Biochemist: The target is a DUF3617 family protein from Methylobacterium aquaticum, possibly a single domain of it: MIAALALMTTPVLAADPGFVGTWASSSKACKANPNVTGNAAFVIDRAAMYGNEWQCEIKNTVLTGEGGWRVGLACASEGDEYKRRVVWRLVGEKLHQVEGGKIATFTRCAMGDYRGHPKG

The starting antibody Fv, numbered sequentially along each chain, is: VH: EVQLVESGGGLVQPGGSLRLSCAASGFTVSNDFMTWVRQAPGKGLEWIGYIDPDDGDAYYASWAKSRSTISRDTSKNTVYLQMGSLRAEDMAVYYCARDDLGDPGYLDAWGQGTTVTVSS VL: AIRMTQSPSSFSASTGDRVTITCQASESIDEGLSWYQQKPGKAPKLLIYYAKYLQSGVPSRFSGSGSGTDFTLTISSLQPEDFATYYCAQAFDESRNQFVFGGGTKVEIK

A model of the two together, with the target as the first chain:
Amino acid sequence: MIAALALMTTPVLAADPGFVGTWASSSKACKANPNVTGNAAFVIDRAAMYGNEWQCEIKNTVLTGEGGWRVGLACASEGDEYKRRVVWRLVGEKLHQVEGGKIATFTRCAMGDYRGHPKG
Amino acid sequence: EVQLVESGGGLVQPGGSLRLSCAASGFTVSNDFMTWVRQAPGKGLEWIGYIDPDDGDAYYASWAKSRSTISRDTSKNTVYLQMGSLRAEDMAVYYCARDDLGDPGYLDAWGQGTTVTVSS
Amino acid sequence: AIRMTQSPSSFSASTGDRVTITCQASESIDEGLSWYQQKPGKAPKLLIYYAKYLQSGVPSRFSGSGSGTDFTLTISSLQPEDFATYYCAQAFDESRNQFVFGGGTKVEIK
Repeated sequence: MIAALALMTTPVLAADPGFVGTWASSSKACKANPNVTGNAAFVIDRAAMYGNEWQCEIKNTVLTGEGGWRVGLACASEGDEYKRRVVWRLVGEKLHQVEGGKIATFTRCAMGDYRGHPKG
Repeated sequence: EVQLVESGGGLVQPGGSLRLSCAASGFTVSNDFMTWVRQAPGKGLEWIGYIDPDDGDAYYASWAKSRSTISRDTSKNTVYLQMGSLRAEDMAVYYCARDDLGDPGYLDAWGQGTTVTVSS
Repeated sequence: AIRMTQSPSSFSASTGDRVTITCQASESIDEGLSWYQQKPGKAPKLLIYYAKYLQSGVPSRFSGSGSGTDFTLTISSLQPEDFATYYCAQAFDESRNQFVFGGGTKVEIK
């Protein structure tokens, strides 16, 4: 006689933040081979930002005015660990990234365009 | 609904000190960059310093660093400026301002200012 | 340290005029520039952030342009309430640990 009362409540999933996606500096970079150039696609998900041979953990996210996010990143590359802080904001279909007062603009890539190593 | 109210201005003697308060409402001071700016009579705007929301560390203009302290009391939702070794050129209106964009330098809300007069 | 130079320092204009104010940085600041309006006896008010984006609640007759070292604030049709002093500012530069205002441009109504 099996009396399993496993109450599995389905969690209500929040929508992904707007910065989630596959990104690159240009449509050409979306298709680039990451083993040939560092200017290729990268991924932002809920927990991480990563490319072919680098990764950052998202440590915290604070909403800002004008629909932005201030994001603390803990990054690792070749045994070095370092922190970054960026502001992400969607402007039209582009992702703006402000870091140290510098603005970078990224275009959205198709999900399968990322050809780098999987997140670790 | 966002408001910043500076207080603590008045007449001070040369060589004396001041302690200004900035009471905030409509937002939490520990979430945003909080900045002090001053304006001498008939002159332009001059940055004094700011407090970083994430770690509470303060950063100062080079001229202010040796004699200024910016701090906050999150339980009172208040930011402070303390400045010593006052001189005639310190006579000014002192403004408190907020930066809601996630990096310092885009002051989207300002108080009305408090006036500091340095006796001759 | 970076210097921000505004021109002209002052001028007079009539209601309806197209007004242009310039700001020049001594070194490239990319798009890290803001514009403020200050009326007599009042605190400054943010108009433009990241060189060209209009702050919420600012009339559409205001616009900003430029990148690098040369920036412009334009008022397409000057109104009586636009009599004020305008300041540009380099946003915080982490590498230099500074935030710098320009000297201001006073716009007087004829």

How does it sit?

Structural biologist: All structures and binding effects here are model predictions, not experimental findings. The Fv covers several target strands and the neighbouring loops. VH Asp52 forms a salt bridge with target Arg85, and VH Asp54 with both Arg70 and Arg85. VL Tyr49 and Ser56 hydrogen-bond to target Glu66, VL Tyr50 rests against target Val98 and Ile103, and VL Asp30 pairs with target Lys102.

Biochemist: Do VL glutamine 55 to arginine and VL aspartate 93 to asparagine make a better or worse binder?

Structural biologist: A far better one, by prediction, and it becomes the incumbent. In CDR-L2, Gln55 only grazes target Glu66, whereas the longer, positive arginine forms a salt bridge with it. Position 93 makes no lasting contact either way, so the bridge is the likelier cause, though the edits are not separated.

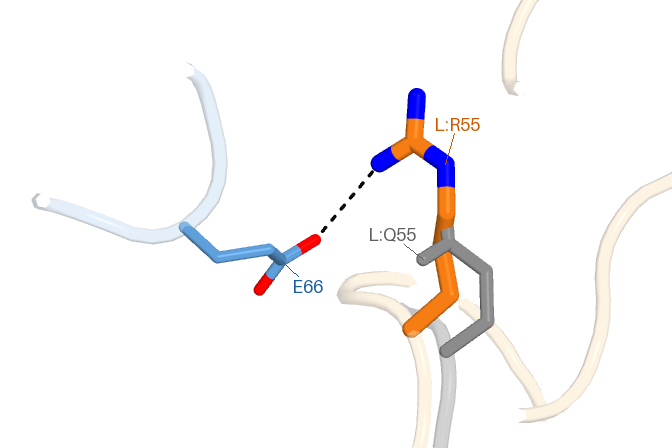
VL glutamine 55 to arginine beside target Glu66, with the old side chain gray, the new one orange and target residues blue. The close-ups each come from a single predicted structure, whose polar contacts are dashed; the text counts only contacts that most of the models share.

Biochemist: Could VL glutamate 31 to tyrosine, tyrosine 50 to tryptophan and phenylalanine 92 to tyrosine boost binding?

Structural biologist: No, predicted binding falls, so the incumbent stays. Tyr31 adds a backbone hydrogen bond to target Gly101, Trp50 extends to target Val87, and Tyr92 meets target Gly100. VL Tyr53 loses target Val91, but the contacts do not clearly explain the decline.

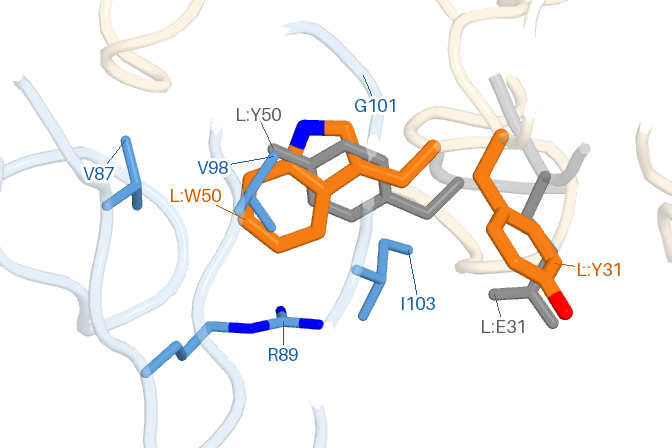
VL tyrosine 50 to tryptophan and glutamate 31 to tyrosine, with target Val87, Arg89, Val98, Gly101 and Ile103.

Biochemist: How does VH aspartate 103 to glutamate, with VL glutamate 31 to tyrosine and phenylalanine 92 to tyrosine, compare with the incumbent?

Structural biologist: It is predicted to outperform it, and all three edits carry forward. In CDR-H3, Asp103 lies against target Val98, while glutamate, a carbon longer, hydrogen-bonds to the backbone of target Gly100 and Gly101. Glycines leave their backbone accessible, which suits such a side chain. The tyrosines repeat their contacts from the previous variant, so the difference lies in adding Glu103, keeping VL Tyr50, or both.

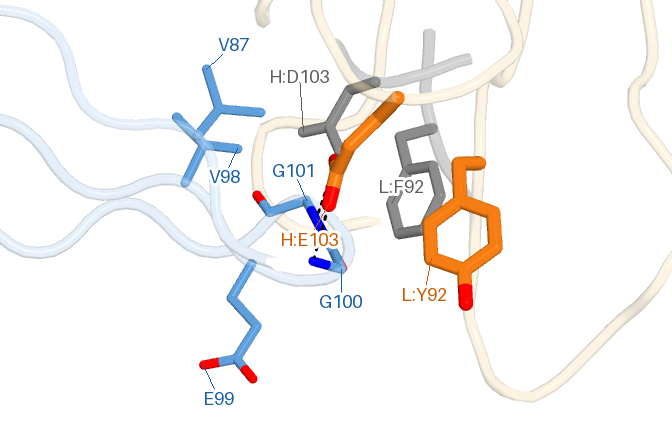
VH aspartate 103 to glutamate and VL phenylalanine 92 to tyrosine, with target Val87, Val98, Glu99, Gly100 and Gly101.

Biochemist: Is the effect of VL glycine 32 to threonine and leucine 54 to phenylalanine positive, negative or null?

Structural biologist: Negative for predicted affinity, so neither is kept. Thr32 presses on target Gly101, which the glycine only brushes, and neighbouring VL Tyr31 loses its hydrogen bond there. The branched side chain may crowd that loop. Position 54 stays marginal to target Glu66.

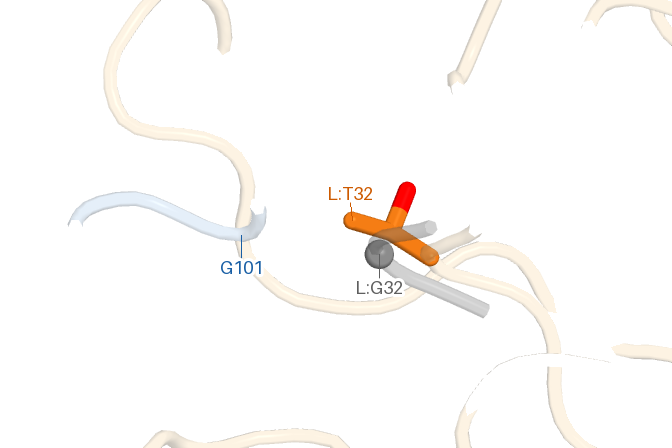
VL glycine 32 to threonine beside target Gly101.

Biochemist: Would VH asparagine 31 to tyrosine, phenylalanine 33 to glutamine and glycine 102 to glutamate give a better or worse binder?

Structural biologist: A far worse one in the model, which finds no reliable placement. In the incumbent, Asn31 and Phe33 engage target Arg70, and Phe33 also lies against target Arg85. Gly102 sits close to both arginines, perhaps with little room for a side chain. Any of the edits could be responsible.

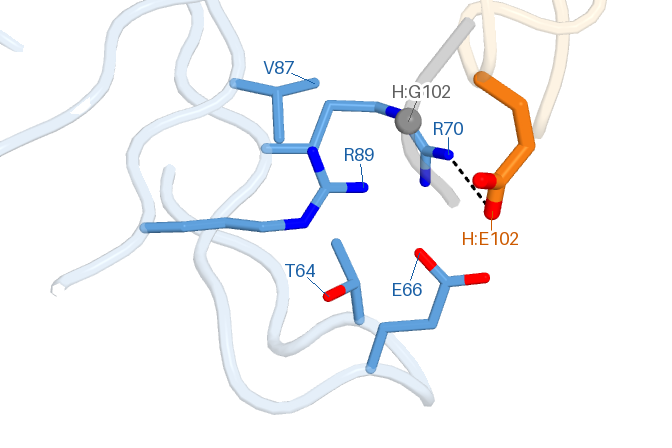
VH glycine 102 to glutamate, with target Thr64, Glu66, Arg70, Val87 and Arg89.

Biochemist: Could VH proline 53 to tryptophan, VH aspartate 54 to serine and VL serine 56 to arginine strengthen binding?

Structural biologist: No, expected binding drops sharply, and the binding mode becomes uncertain. The edits replace a compact CDR-H2 ring against target Arg70, an acid bridging target Arg70 and Arg85, and a small hydrogen-bonding partner of target Glu66. Losing the charge is a plausible cause.

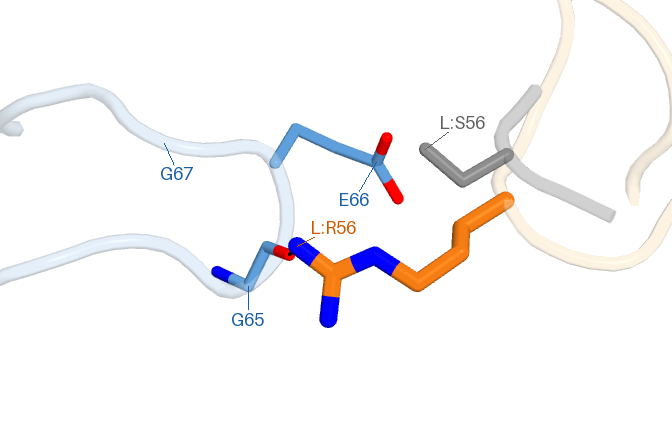
VL serine 56 to arginine, with target Gly65, Glu66 and Gly67.

Biochemist: Weigh VH phenylalanine 33 to leucine, VH glutamate 103 to aspartate and VL tyrosine 31 to glycine against the incumbent.

Structural biologist: That variant is predicted to fall far short, with no dependable pose. It gives up the aromatic face against the target's arginines and both residues that hydrogen-bond to its glycine loop. Earlier designs dock with Asp103, so that reversal alone probably does not explain it.

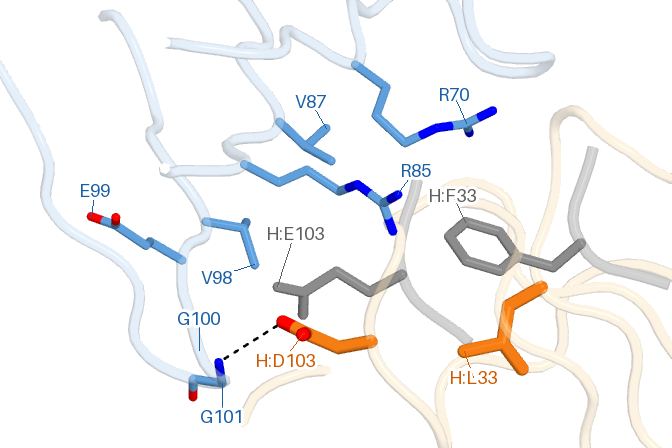
VH glutamate 103 to aspartate and phenylalanine 33 to leucine, with target Arg70, Arg85, Val87 and Val98 through Gly101.

Biochemist: What is the effect of VH aspartate 54 to tyrosine with VL tyrosine 53 to isoleucine?

Structural biologist: Strongly negative by prediction, and the complex cannot be modelled confidently. Tyrosine cannot replace the salt bridges to target Arg70 and Arg85, and isoleucine cannot make the hydrogen bond that VL Tyr53 offers target His96. Both losses may matter.

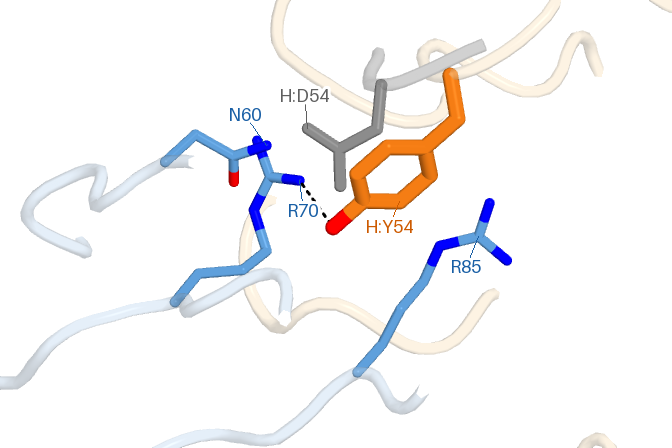
VH aspartate 54 to tyrosine, with target Asn60, Arg70 and Arg85.

Biochemist: Is the binder better or worse with VH aspartate 52 to serine, VH glutamate 103 to glutamine and VL tyrosine 92 to lysine?

Structural biologist: Far worse, as computed, again without a trustworthy pose. Serine cannot form a salt bridge with target Arg85, glutamine removes the charge facing the target's glycine loop, and lysine replaces a ring touching target Gly100. This shift toward positive charge may suit an arginine-rich surface poorly.

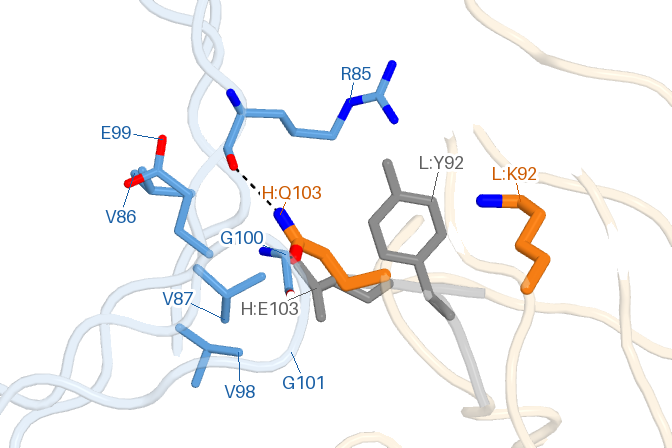
VH glutamate 103 to glutamine and VL tyrosine 92 to lysine, with target Arg85 through Val87 and Val98 through Gly101.

Biochemist: Might VL tyrosine 53 to glycine, arginine 55 to lysine and serine 56 to aspartate improve binding?

Structural biologist: No, modelled binding weakens greatly. Lys55 preserves the salt bridge to target Glu66, but Asp56 keeps only the backbone hydrogen bond and puts like charges together. Gly53 abandons target His96 and Ile103, and CDR-L1 loses its bonds to target Gly101 and Lys102. The incumbent stands.

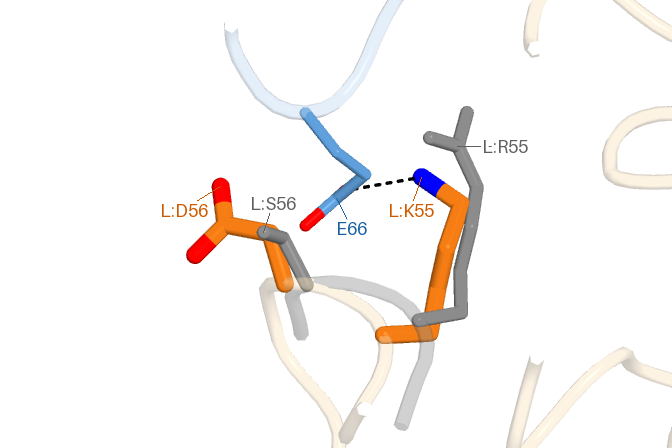
VL arginine 55 to lysine and serine 56 to aspartate beside target Glu66.

Biochemist: How do VH aspartate 108 to serine, VL tyrosine 50 to tryptophan and VL phenylalanine 99 to methionine fare against the incumbent?

Structural biologist: They are predicted to beat it, giving a new incumbent. Tyr50 touches only target Val98 here, while the broader tryptophan spans Val87, Arg89 and Val98. Framework VL Tyr49 also gains a hydrogen bond to target Arg89. The other edited positions make no stable contact, though they could act indirectly. Trp50 also appears in an earlier losing variant, so its value may depend on the accompanying residues.

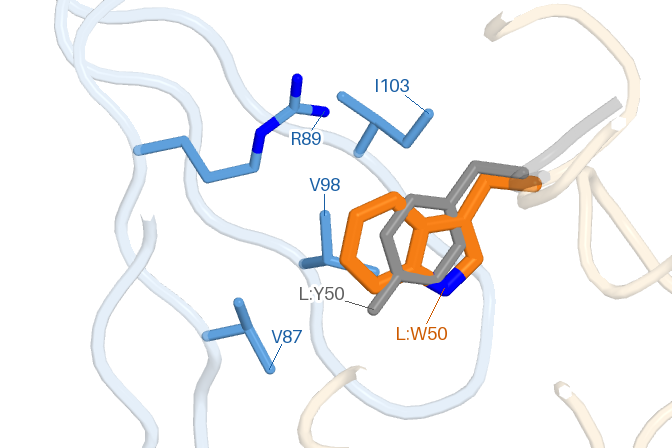
VL tyrosine 50 to tryptophan, with target Val87, Arg89, Val98 and Ile103.

Biochemist: Are VH aspartate 52 to glutamate, aspartate 54 to leucine and glycine 102 to proline positive, negative or null together?

Structural biologist: Strongly negative for expected affinity, with no convincing docking. Glu52 keeps its charge but changes its reach. Leucine cannot reproduce the bonds from Asp54 to target Asn60, Arg70 and Arg85, and proline restricts the CDR-H3 backbone near the target. Their shares cannot be separated.

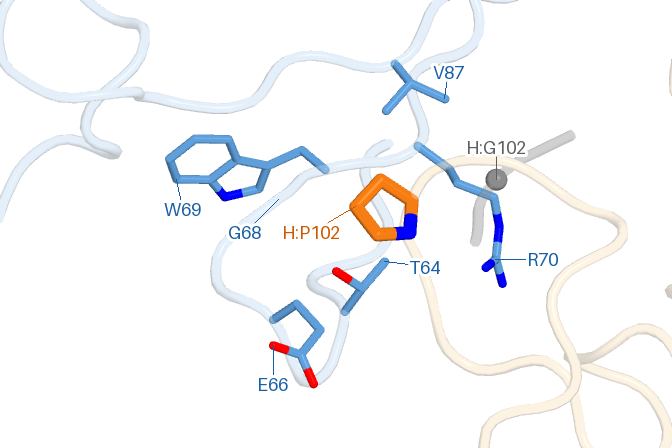
VH glycine 102 to proline, with target Thr64, Glu66, Gly68, Trp69, Arg70 and Val87.

Biochemist: Do VH glutamate 103 to leucine and VL tyrosine 31 to glutamate yield a better or worse binder?

Structural biologist: A far worse predicted binder, sitting in a shifted pose. Leu103 finds target Val98, Gly101 and Ile103, but its side chain cannot hydrogen-bond, and Glu31 disengages. VH Phe33 and Asp52 both lose target Arg85. The bonds to the glycine loop may help hold the whole Fv in register.

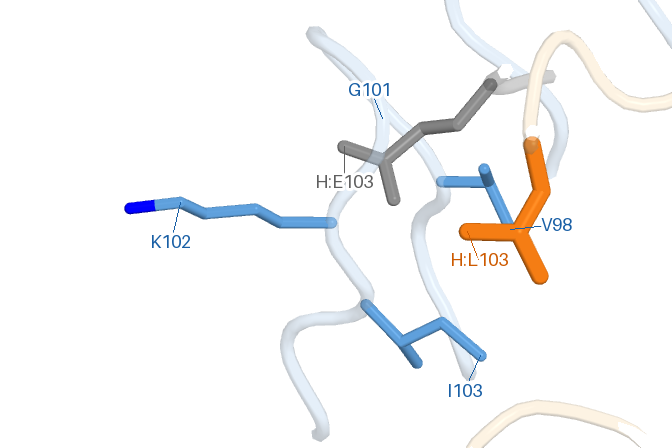
VH glutamate 103 to leucine, with the old binder laid onto the new pose, beside target Val98, Gly101, Lys102 and Ile103.

Biochemist: Could VH aspartate 54 to asparagine, VL tyrosine 49 to serine and VL leucine 54 to glycine boost binding?

Structural biologist: No, predicted binding declines, and the incumbent holds. Asparagine resembles aspartate in shape and still touches target Arg85, but the salt bridges vanish, along with the hydrogen bond to target Asn60. Ser49 loses target Glu66 and Arg89, while VL Gly54 gives up only a glancing contact.

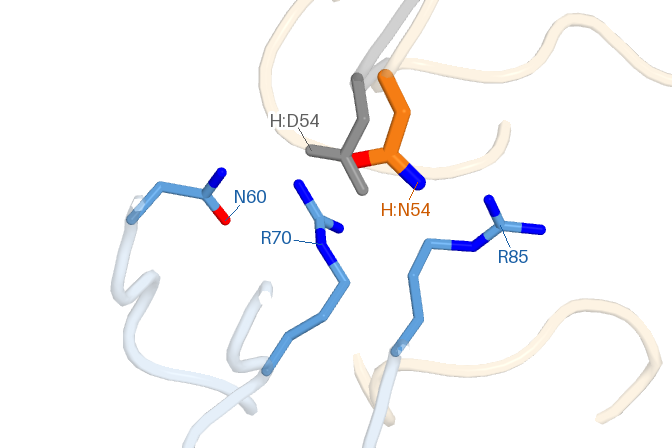
VH aspartate 54 to asparagine, with target Asn60, Arg70 and Arg85.

Biochemist: Which design is best overall, and what does this target want?

Structural biologist: The incumbent, which has a confidently modelled interface and is predicted to bind far better than the start. It carries VH Glu103 and Ser108, and VL Tyr31, Trp50, Arg55, Tyr92, Asn93 and Met99: VH: EVQLVESGGGLVQPGGSLRLSCAASGFTVSNDFMTWVRQAPGKGLEWIGYIDPDDGDAYYASWAKSRSTISRDTSKNTVYLQMGSLRAEDMAVYYCARDDLGEPGYLSAWGQGTTVTVSS VL: AIRMTQSPSSFSASTGDRVTITCQASESIDYGLSWYQQKPGKAPKLLIYWAKYLRSGVPSRFSGSGSGTDFTLTISSLQPEDFATYYCAQAYNESRNQMVFGGGTKVEIK

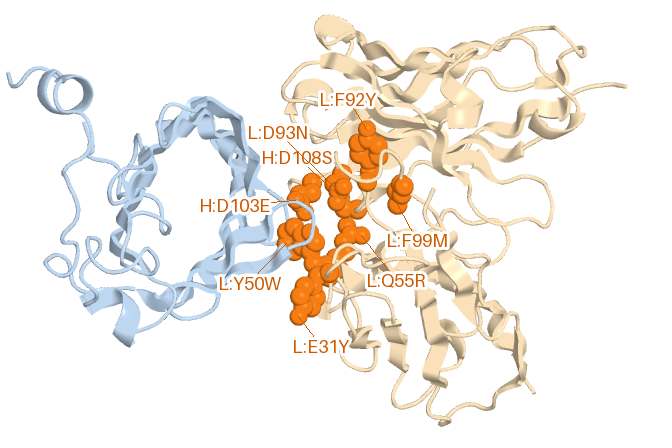
The final complex, target pale blue and binder pale orange, with side chains that differ from the start as orange spheres.

Structural biologist: The predictions favor acids at VH 52 and 54 facing target Arg70 and Arg85, with aromatic VH Phe33 alongside. Every variant replacing VH Asp54 fares worse, though always with other edits. The target's Gly100–Gly101 loop suits backbone hydrogen bonds from VH Glu103 and VL Tyr31, with VL Asp30 pairing with target Lys102. Aromatics at VL 49, 50 and 53 cover the strands from target Val87 to Ile103. Near target Glu66, the predictions favor VL Ser56 and Arg55, although the arginine's salt bridge is not evident in the final model. They argue against removing those acids or aromatic rings, placing an acid beside target Glu66 and, more tentatively, enlarging VH Gly102 or VL Gly32.